The surface this nanobody covers on its target, a DUF2283 domain-containing protein, is made mostly of β-strands, with a few loop residues alongside. It mixes aliphatic side chains, methionines and a tyrosine with polar and charged groups.

Target sequence: MKLKEETVIPKLIVVYDDGYAIHTTTFQDTSIDTALDGETVENGERIAFYMLNEDMTMTLLWRNGEMVG

Starting binder: QVQLVESGGGLVQAGDSLTLSCAASGRTDSIVVMGWFRQHPGKEREFVASIFWSDGITYYADSVKGRFTISRDDVKNMVYLQMNSLKPEDTAVYYCAAGTITRVGGPLNTGLYWGQGTQVTVSS

The predicted pose of the binder on its target:
Amino acid sequence: MKLKEETVIPKLIVVYDDGYAIHTTTFQDTSIDTALDGETVENGERIAFYMLNEDMTMTLLWRNGEMVG
Amino acid sequence: QVQLVESGGGLVQAGDSLTLSCAASGRTDSIVVMGWFRQHPGKEREFVASIFWSDGITYYADSVKGRFTISRDDVKNMVYLQMNSLKPEDTAVYYCAAGTITRVGGPLNTGLYWGQGTQVTVSS
Repeated sequence: MKLKEETVIPKLIVVYDDGYAIHTTTFQDTSIDTALDGETVENGERIAFYMLNEDMTMTLLWRNGEMVG
Repeated sequence: QVQLVESGGGLVQAGDSLTLSCAASGRTDSIVVMGWFRQHPGKEREFVASIFWSDGITYYADSVKGRFTISRDDVKNMVYLQMNSLKPEDTAVYYCAAGTITRVGGPLNTGLYWGQGTQVTVSS
């Protein structure tokens, strides 16, 4: 599967690690590049994107400023 | 790190309603999503419904849309499945599931936890 930052993800999970605690939020039918709009890229090492699979496992899609895989 | 206990299953007649409950304990602050799956005799476990913990957005399998409602009580760490208009084909063992994200020594780690299951039997 070839996912890009513009690929629309039905169940997108955003994880922000502020160094103290982990914060999560979700988007429906949203791409990573859209979810990053209004976010600062210089904190890319603190941000990760997952998709929620139908079996409720989670797949890491993006970290450290780039797509995984 | 997360324990899940289902309750509320039983034997009902077609057309009846039933509410399942799932209590989460342990590292409940790591929960991102909770949901229900079911397993029919001789078949693989199938998705029923899920609810995201941060915003309460829900998702349903097509076979239960309009009949089942998932909800939560985030103070009590409970998730519920309201099952209305039950049919014999809803007969299954229902499992509560929780998807988690944690930090373990630095890197993020995902987890998936299951309850022991509760039997729902719908007679015609």

Every structure and outcome here comes from computational prediction of the interface, and none is measured. Numbering runs sequentially along each chain, without an antibody scheme. Each design makes substitutions in the template, the best binder so far.

Binder Phe52, in CDR2, rests against target Lys11, Ile13, Thr26 and Leu52. In CDR3, Ile101 meets target Val15, Tyr50 and Met58, and Leu112 meets target Met56. Following Phe52→Tyr, Ile101→Val and Leu112→Phe, how does the binder compare with the template?

Prediction: It binds worse. Tyr52 loses target Lys11 and Ile13, and Val101 keeps only Met58, although Phe112 adds target Thr57. The lost packing may outweigh the gains, but no single substitution can be blamed.

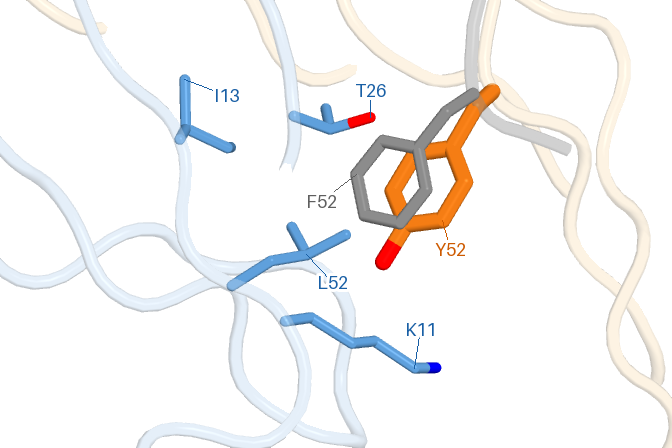
Phe52→Tyr, old side chain gray and new orange, with target Lys11, Ile13, Thr26 and Leu52 in blue. These views use one predicted model apiece and draw its polar contacts as dashes; the text counts only contacts that most of the models share.

Say we engineer Asn109→Gly at a CDR3 position with no lasting target contact. Gain, loss, or no real change in binding?

Prediction: No real change, so the template stays. Glycine makes no lasting contact either, which probably explains the indifference.

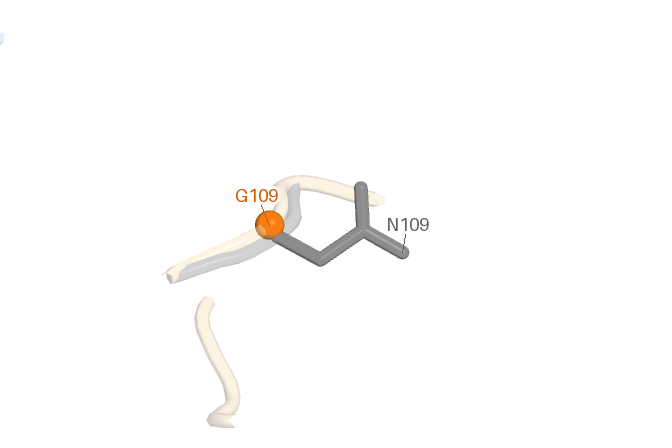
Asn109→Gly, with no target residue near enough to draw.

Good or bad for binding: Ile101→Ser, replacing the side chain against target Val15, Tyr50 and Met58?

Prediction: Very bad. The binder can no longer be placed reliably on the target. A small polar side chain is probably a poor partner for this hydrophobic patch.

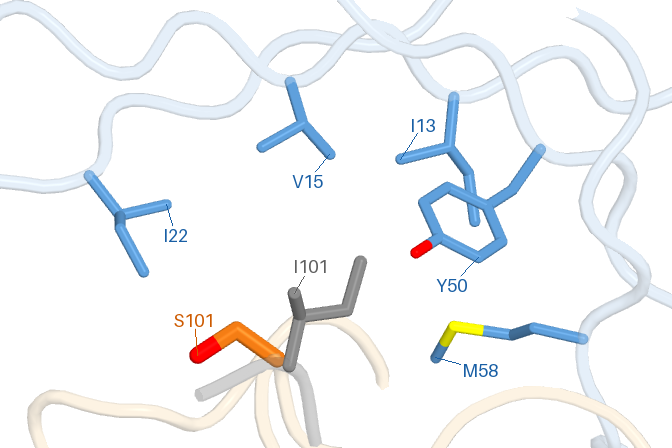
Ile101→Ser laid onto the template's pose, near target Val15, Tyr50 and Met58.

Binder Val32, in CDR1, touches target Ile13 and Met58; Ile57, in CDR2, grazes target Gln28; and Thr110, in CDR3, lies against target Tyr50 and Met58. How does binding compare after Val32→Tyr, Ile57→Asp and Thr110→Ser?

Prediction: It is far worse, and no dependable complex emerges. Crowding at 32, a new charge at 57 or the missing methyl at 110 could each contribute.

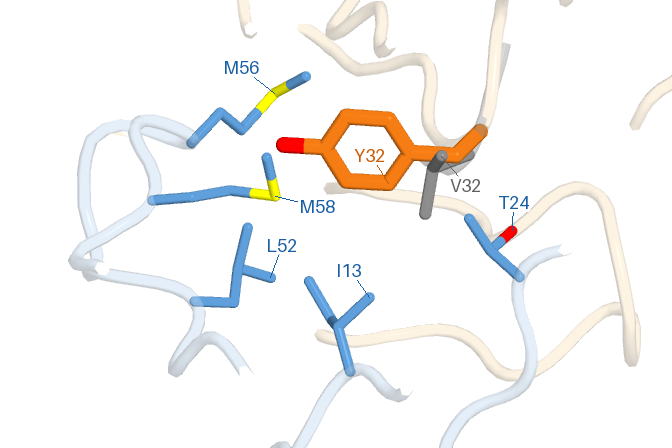
Val32→Tyr, with target Ile13, Thr24 and Met58.

Binder Gly35 brushes target Met56, and Ser54 skims target Thr24 to Thr26. Arg103, in CDR3, forms a salt bridge with target Asp17 and a hydrogen bond to the target's Tyr20 backbone. Suppose we introduce Gly35→Asn, Ser54→Asp and Arg103→Asp. Gain, loss, or no real change?

Prediction: A large loss, leaving the binding geometry uncertain. Asp103 may repel target Asp17, though its effect cannot be separated from the others.

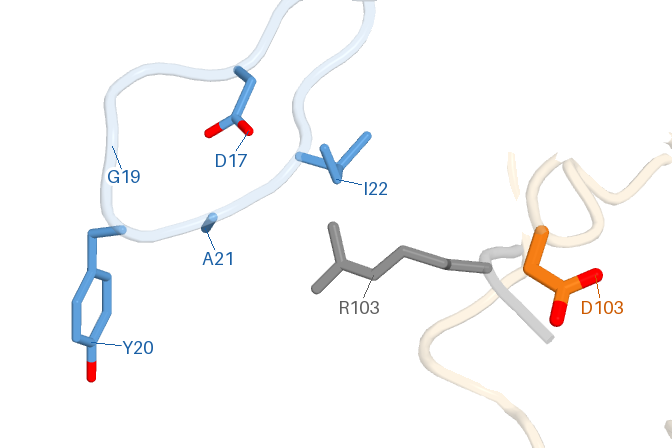
Arg103→Asp, with target Asp17, Tyr20 and Ile22.

Binder Val33, in CDR1, contacts target Leu52 and Met56; Phe52 covers the patch around target Ile13; and Gly99, in CDR3, just reaches target Met56 and Met58. Are Val33→Gly, Phe52→Gln and Gly99→Ala good or bad for binding?

Prediction: Very bad, with no convincing bound arrangement. Removing two hydrophobic side chains that share target Leu52 is a plausible cause.

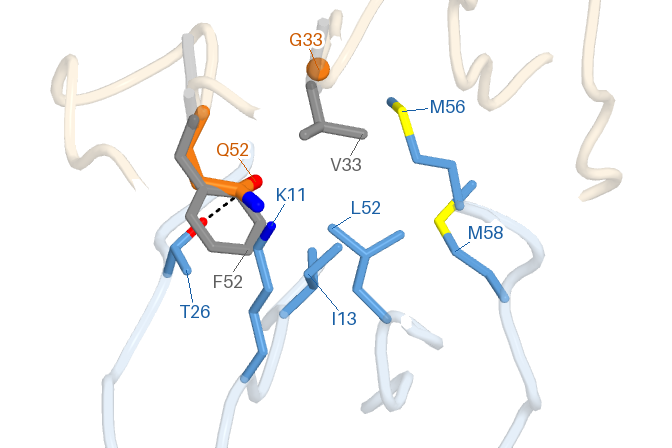
Phe52→Gln and Val33→Gly, with target Ile13, Leu52 and Met56.

Leu108, in CDR3, touches target Ile22 and shares target Val15 and Tyr50 with Ile101, while Leu112 sits on target Met56. With Ile101→Tyr, Leu108→Trp and Leu112→Ser, how does the binder compare with the template?

Prediction: It binds far worse. Ser112 still reaches target Met56, but Tyr101 loses target Met58 and Trp108 holds no stable contact. Two large rings may be too much for this shared patch.

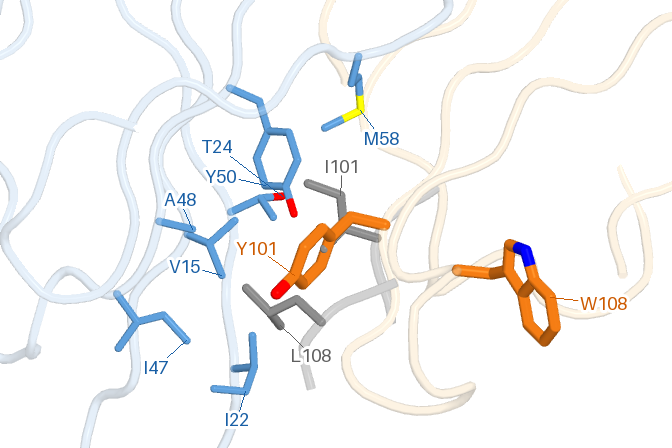
Ile101→Tyr and Leu108→Trp, with target Val15, Ile22, Tyr50 and Met58.

Say we make Arg103→Trp alone, replacing the salt-bridge partner of target Asp17. Gain, loss, or no real change?

Prediction: No real change, and the template keeps arginine. Trp103 lies against target Ile22 and Ile47, so new hydrophobic packing apparently offsets the lost polar bonds.

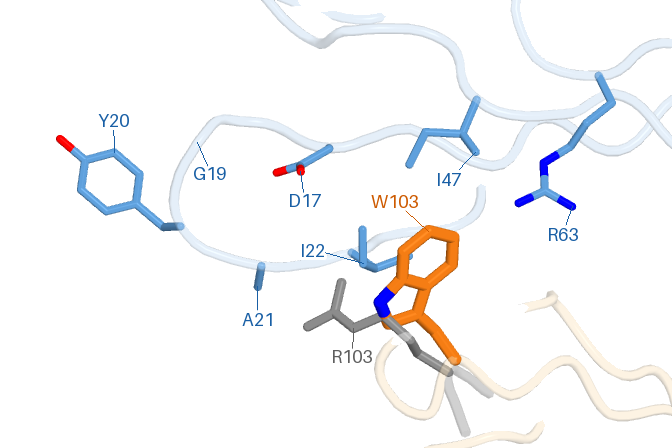
Arg103→Trp, with target Asp17, Ile22 and Ile47.

Good or bad for binding: Gly99→Ser, where the binder only grazes target Met56 and Met58?

Prediction: Good, and this design becomes the template. Ser99 forms a hydrogen bond to the backbone of target Met56. Serine seems small enough to fit while reaching a polar group that even a hydrophobic residue offers in its main chain.

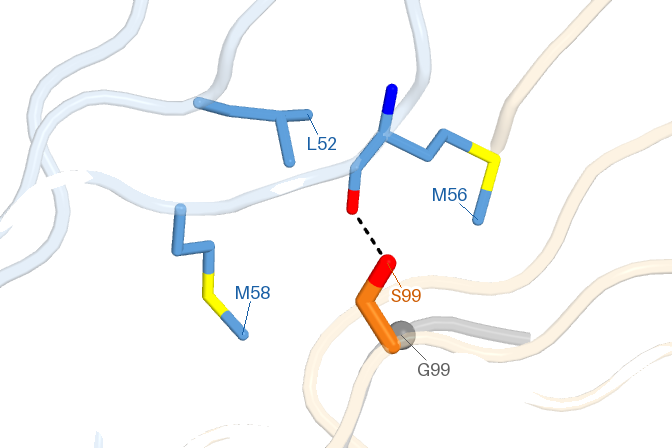
Gly99→Ser, with target Leu52, Met56 and Met58.

In this template, Ile101 and Thr110 both contact target Tyr50 and Met58, while Leu108 contacts target Val15 and Ile22. Following Ile101→Val, Leu108→Trp and Thr110→Trp, how does binding compare?

Prediction: It is far worse. Both tryptophans keep the old partners, and Trp108 adds target Ile47, but Val101 merely brushes target Thr24. The bulky rings may keep the loop from seating closely.

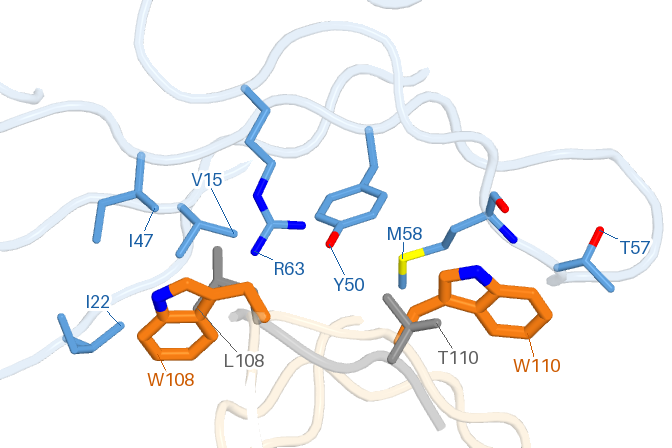
Leu108→Trp and Thr110→Trp, with target Val15, Ile22, Ile47, Tyr50 and Met58.

Suppose Ser99→Ile replaces the serine bonded to the target's Met56 backbone. Gain, loss, or no real change?

Prediction: A large loss. Ile99 presses against target Met56 and Met58, but the hydrogen bond disappears and binder Leu112 loses its hold on Met56. The branched side chain probably crowds a tight space.

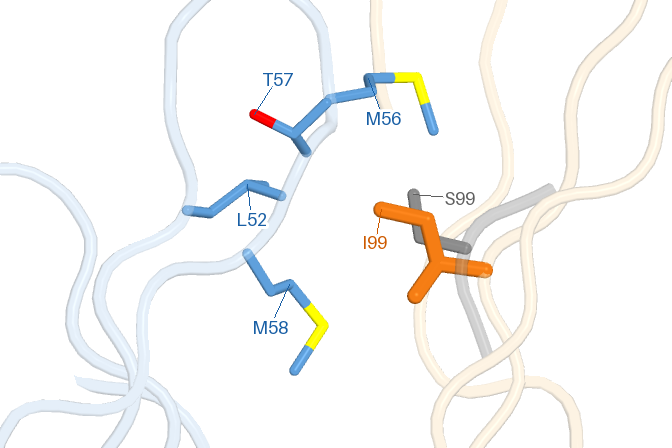
Ser99→Ile, with target Met56, Thr57 and Met58.

Is Ile101→Arg, at the contact with target Tyr50 and Met58, good or bad for binding?

Prediction: Very bad, and the binder finds no reliable placement. A long, charged side chain is likely costly to bury against this largely nonpolar surface.

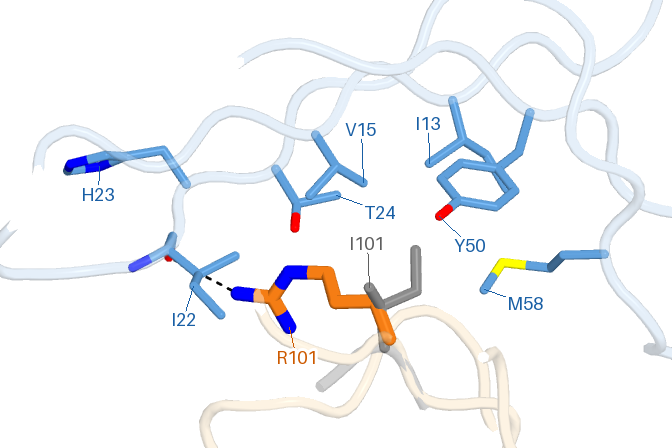
Ile101→Arg, with target Val15, Tyr50 and Met58.

Binder Thr110 also rests on target Tyr50 and Met58. After Thr110→Ile, how does the binder compare with the template?

Prediction: It binds worse. Ile110 keeps both partners, but binder Ile101 loses target Tyr50. A larger hydrophobic residue here may interfere with its neighbor's packing.

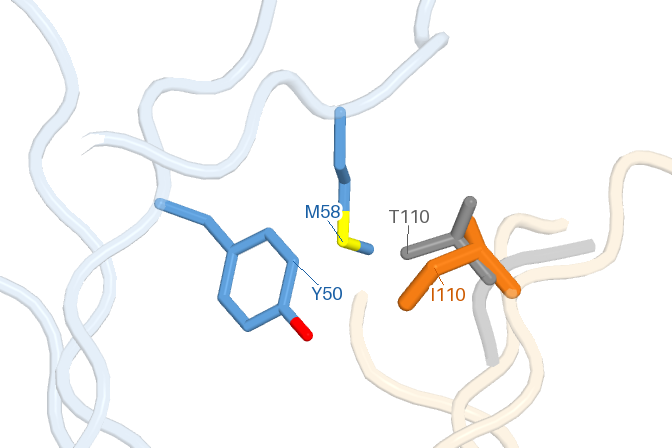
Thr110→Ile, with target Tyr50 and Met58.

Say we engineer Ser99→Trp at the hydrogen bond to target Met56. Gain, loss, or no real change?

Prediction: A large loss, with no trustworthy model of the complex. As with isoleucine, the likely trouble is too much bulk and no hydroxyl.

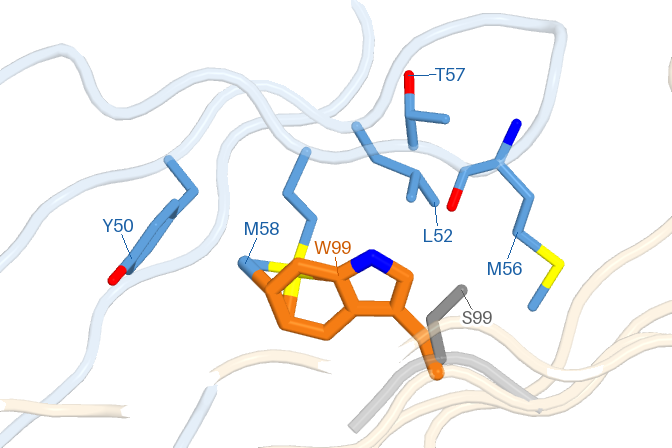
Ser99→Trp, with target Tyr50, Leu52, Met56 and Met58.

In CDR3, Thr100 and Gly106 lightly touch target Met58 and Arg63, respectively, and Leu108 meets target Val15 and Ile22. Good or bad for binding: Thr100→Lys, Gly106→Asp and Leu108→His?

Prediction: Very bad. Lys100 stays marginal and Asp106 gains a backbone hydrogen bond with target Tyr50, but His108 has no persistent contact. Losing leucine's packing may cost more than the new bond returns.

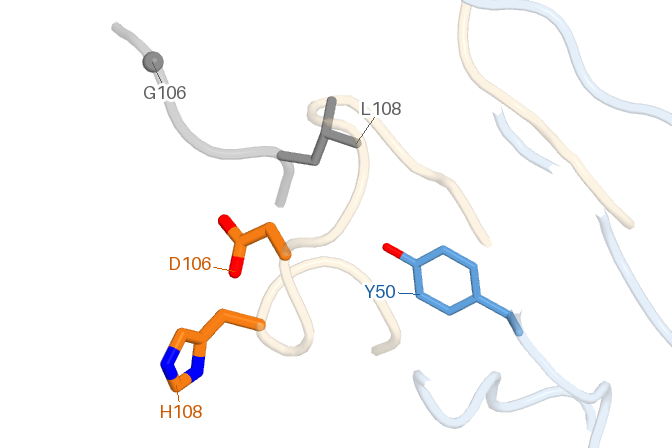
Leu108→His and Gly106→Asp near target Tyr50, with the template laid onto the new pose.

Neither Asp29 in CDR1 nor Gly105 in CDR3 consistently touches the target, whereas Ile101 meets target Tyr50 and Met58. Following Asp29→Ser, Ile101→Val and Gly105→Asp, how does the binder compare?

Prediction: It binds better and becomes the template. Ser29 and Asp105 make no lasting contact, and Val101 keeps only target Met58. Elsewhere, binder Val32 gains target Thr24 and Phe52 gains target Lys11. A subtle reseating is possible, but the substituted residues' own contacts do not explain the gain, and valine at 101 also appears in two losing designs.

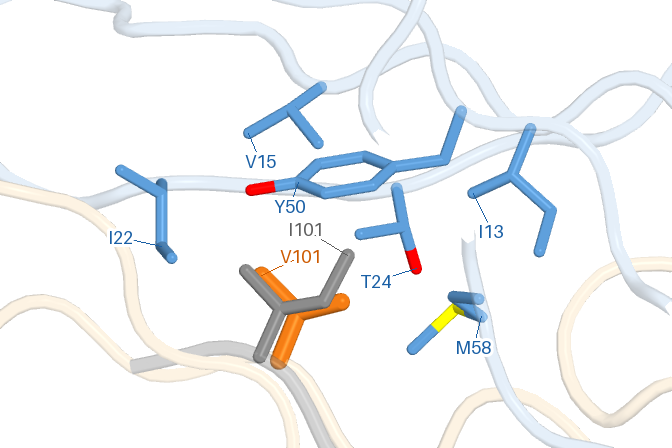
Ile101→Val, with target Val15, Thr24, Tyr50 and Met58.

This design is the best overall, carrying Asp29→Ser, Gly99→Ser, Ile101→Val and Gly105→Asp. It is predicted to bind far better than the starting binder, with moderate confidence in the modelled interface.

Final binder: QVQLVESGGGLVQAGDSLTLSCAASGRTSSIVVMGWFRQHPGKEREFVASIFWSDGITYYADSVKGRFTISRDDVKNMVYLQMNSLKPEDTAVYYCAASTVTRVDGPLNTGLYWGQGTQVTVSS

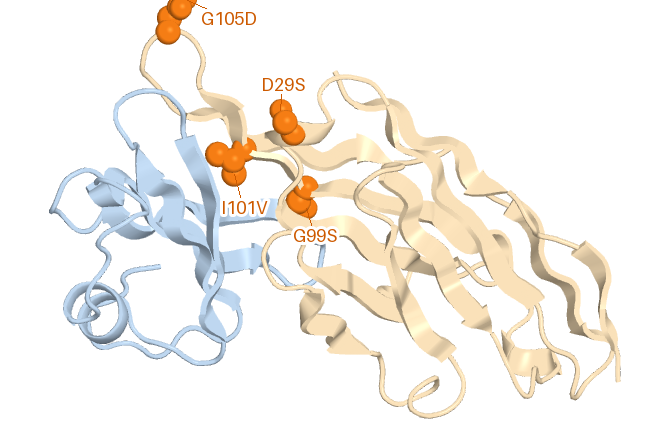
The final complex, target pale blue and binder pale orange, with substituted side chains as orange spheres.

What, then, does this target want? The predictions favor closely fitted hydrophobic cover: binder Val32 and Phe52 on target Ile13; Val33, Phe37, Ala97 and Leu112 around target Met56; and Leu108 on target Val15 and Ile22. Most of these are changed only in groups or not at all, so their individual importance is uncertain.

Evidence from single substitutions is clearer. The predictions favor a small serine at binder position 99, bonding to the target's Met56 backbone, an aliphatic residue at 101 against target Met58, and threonine over isoleucine at 110. Position 103 accepts either arginine paired with target Asp17 or tryptophan against target Ile22 and Ile47. They disfavor bulk at 99, serine or arginine at 101 and, less certainly, several large rings crowded into CDR3.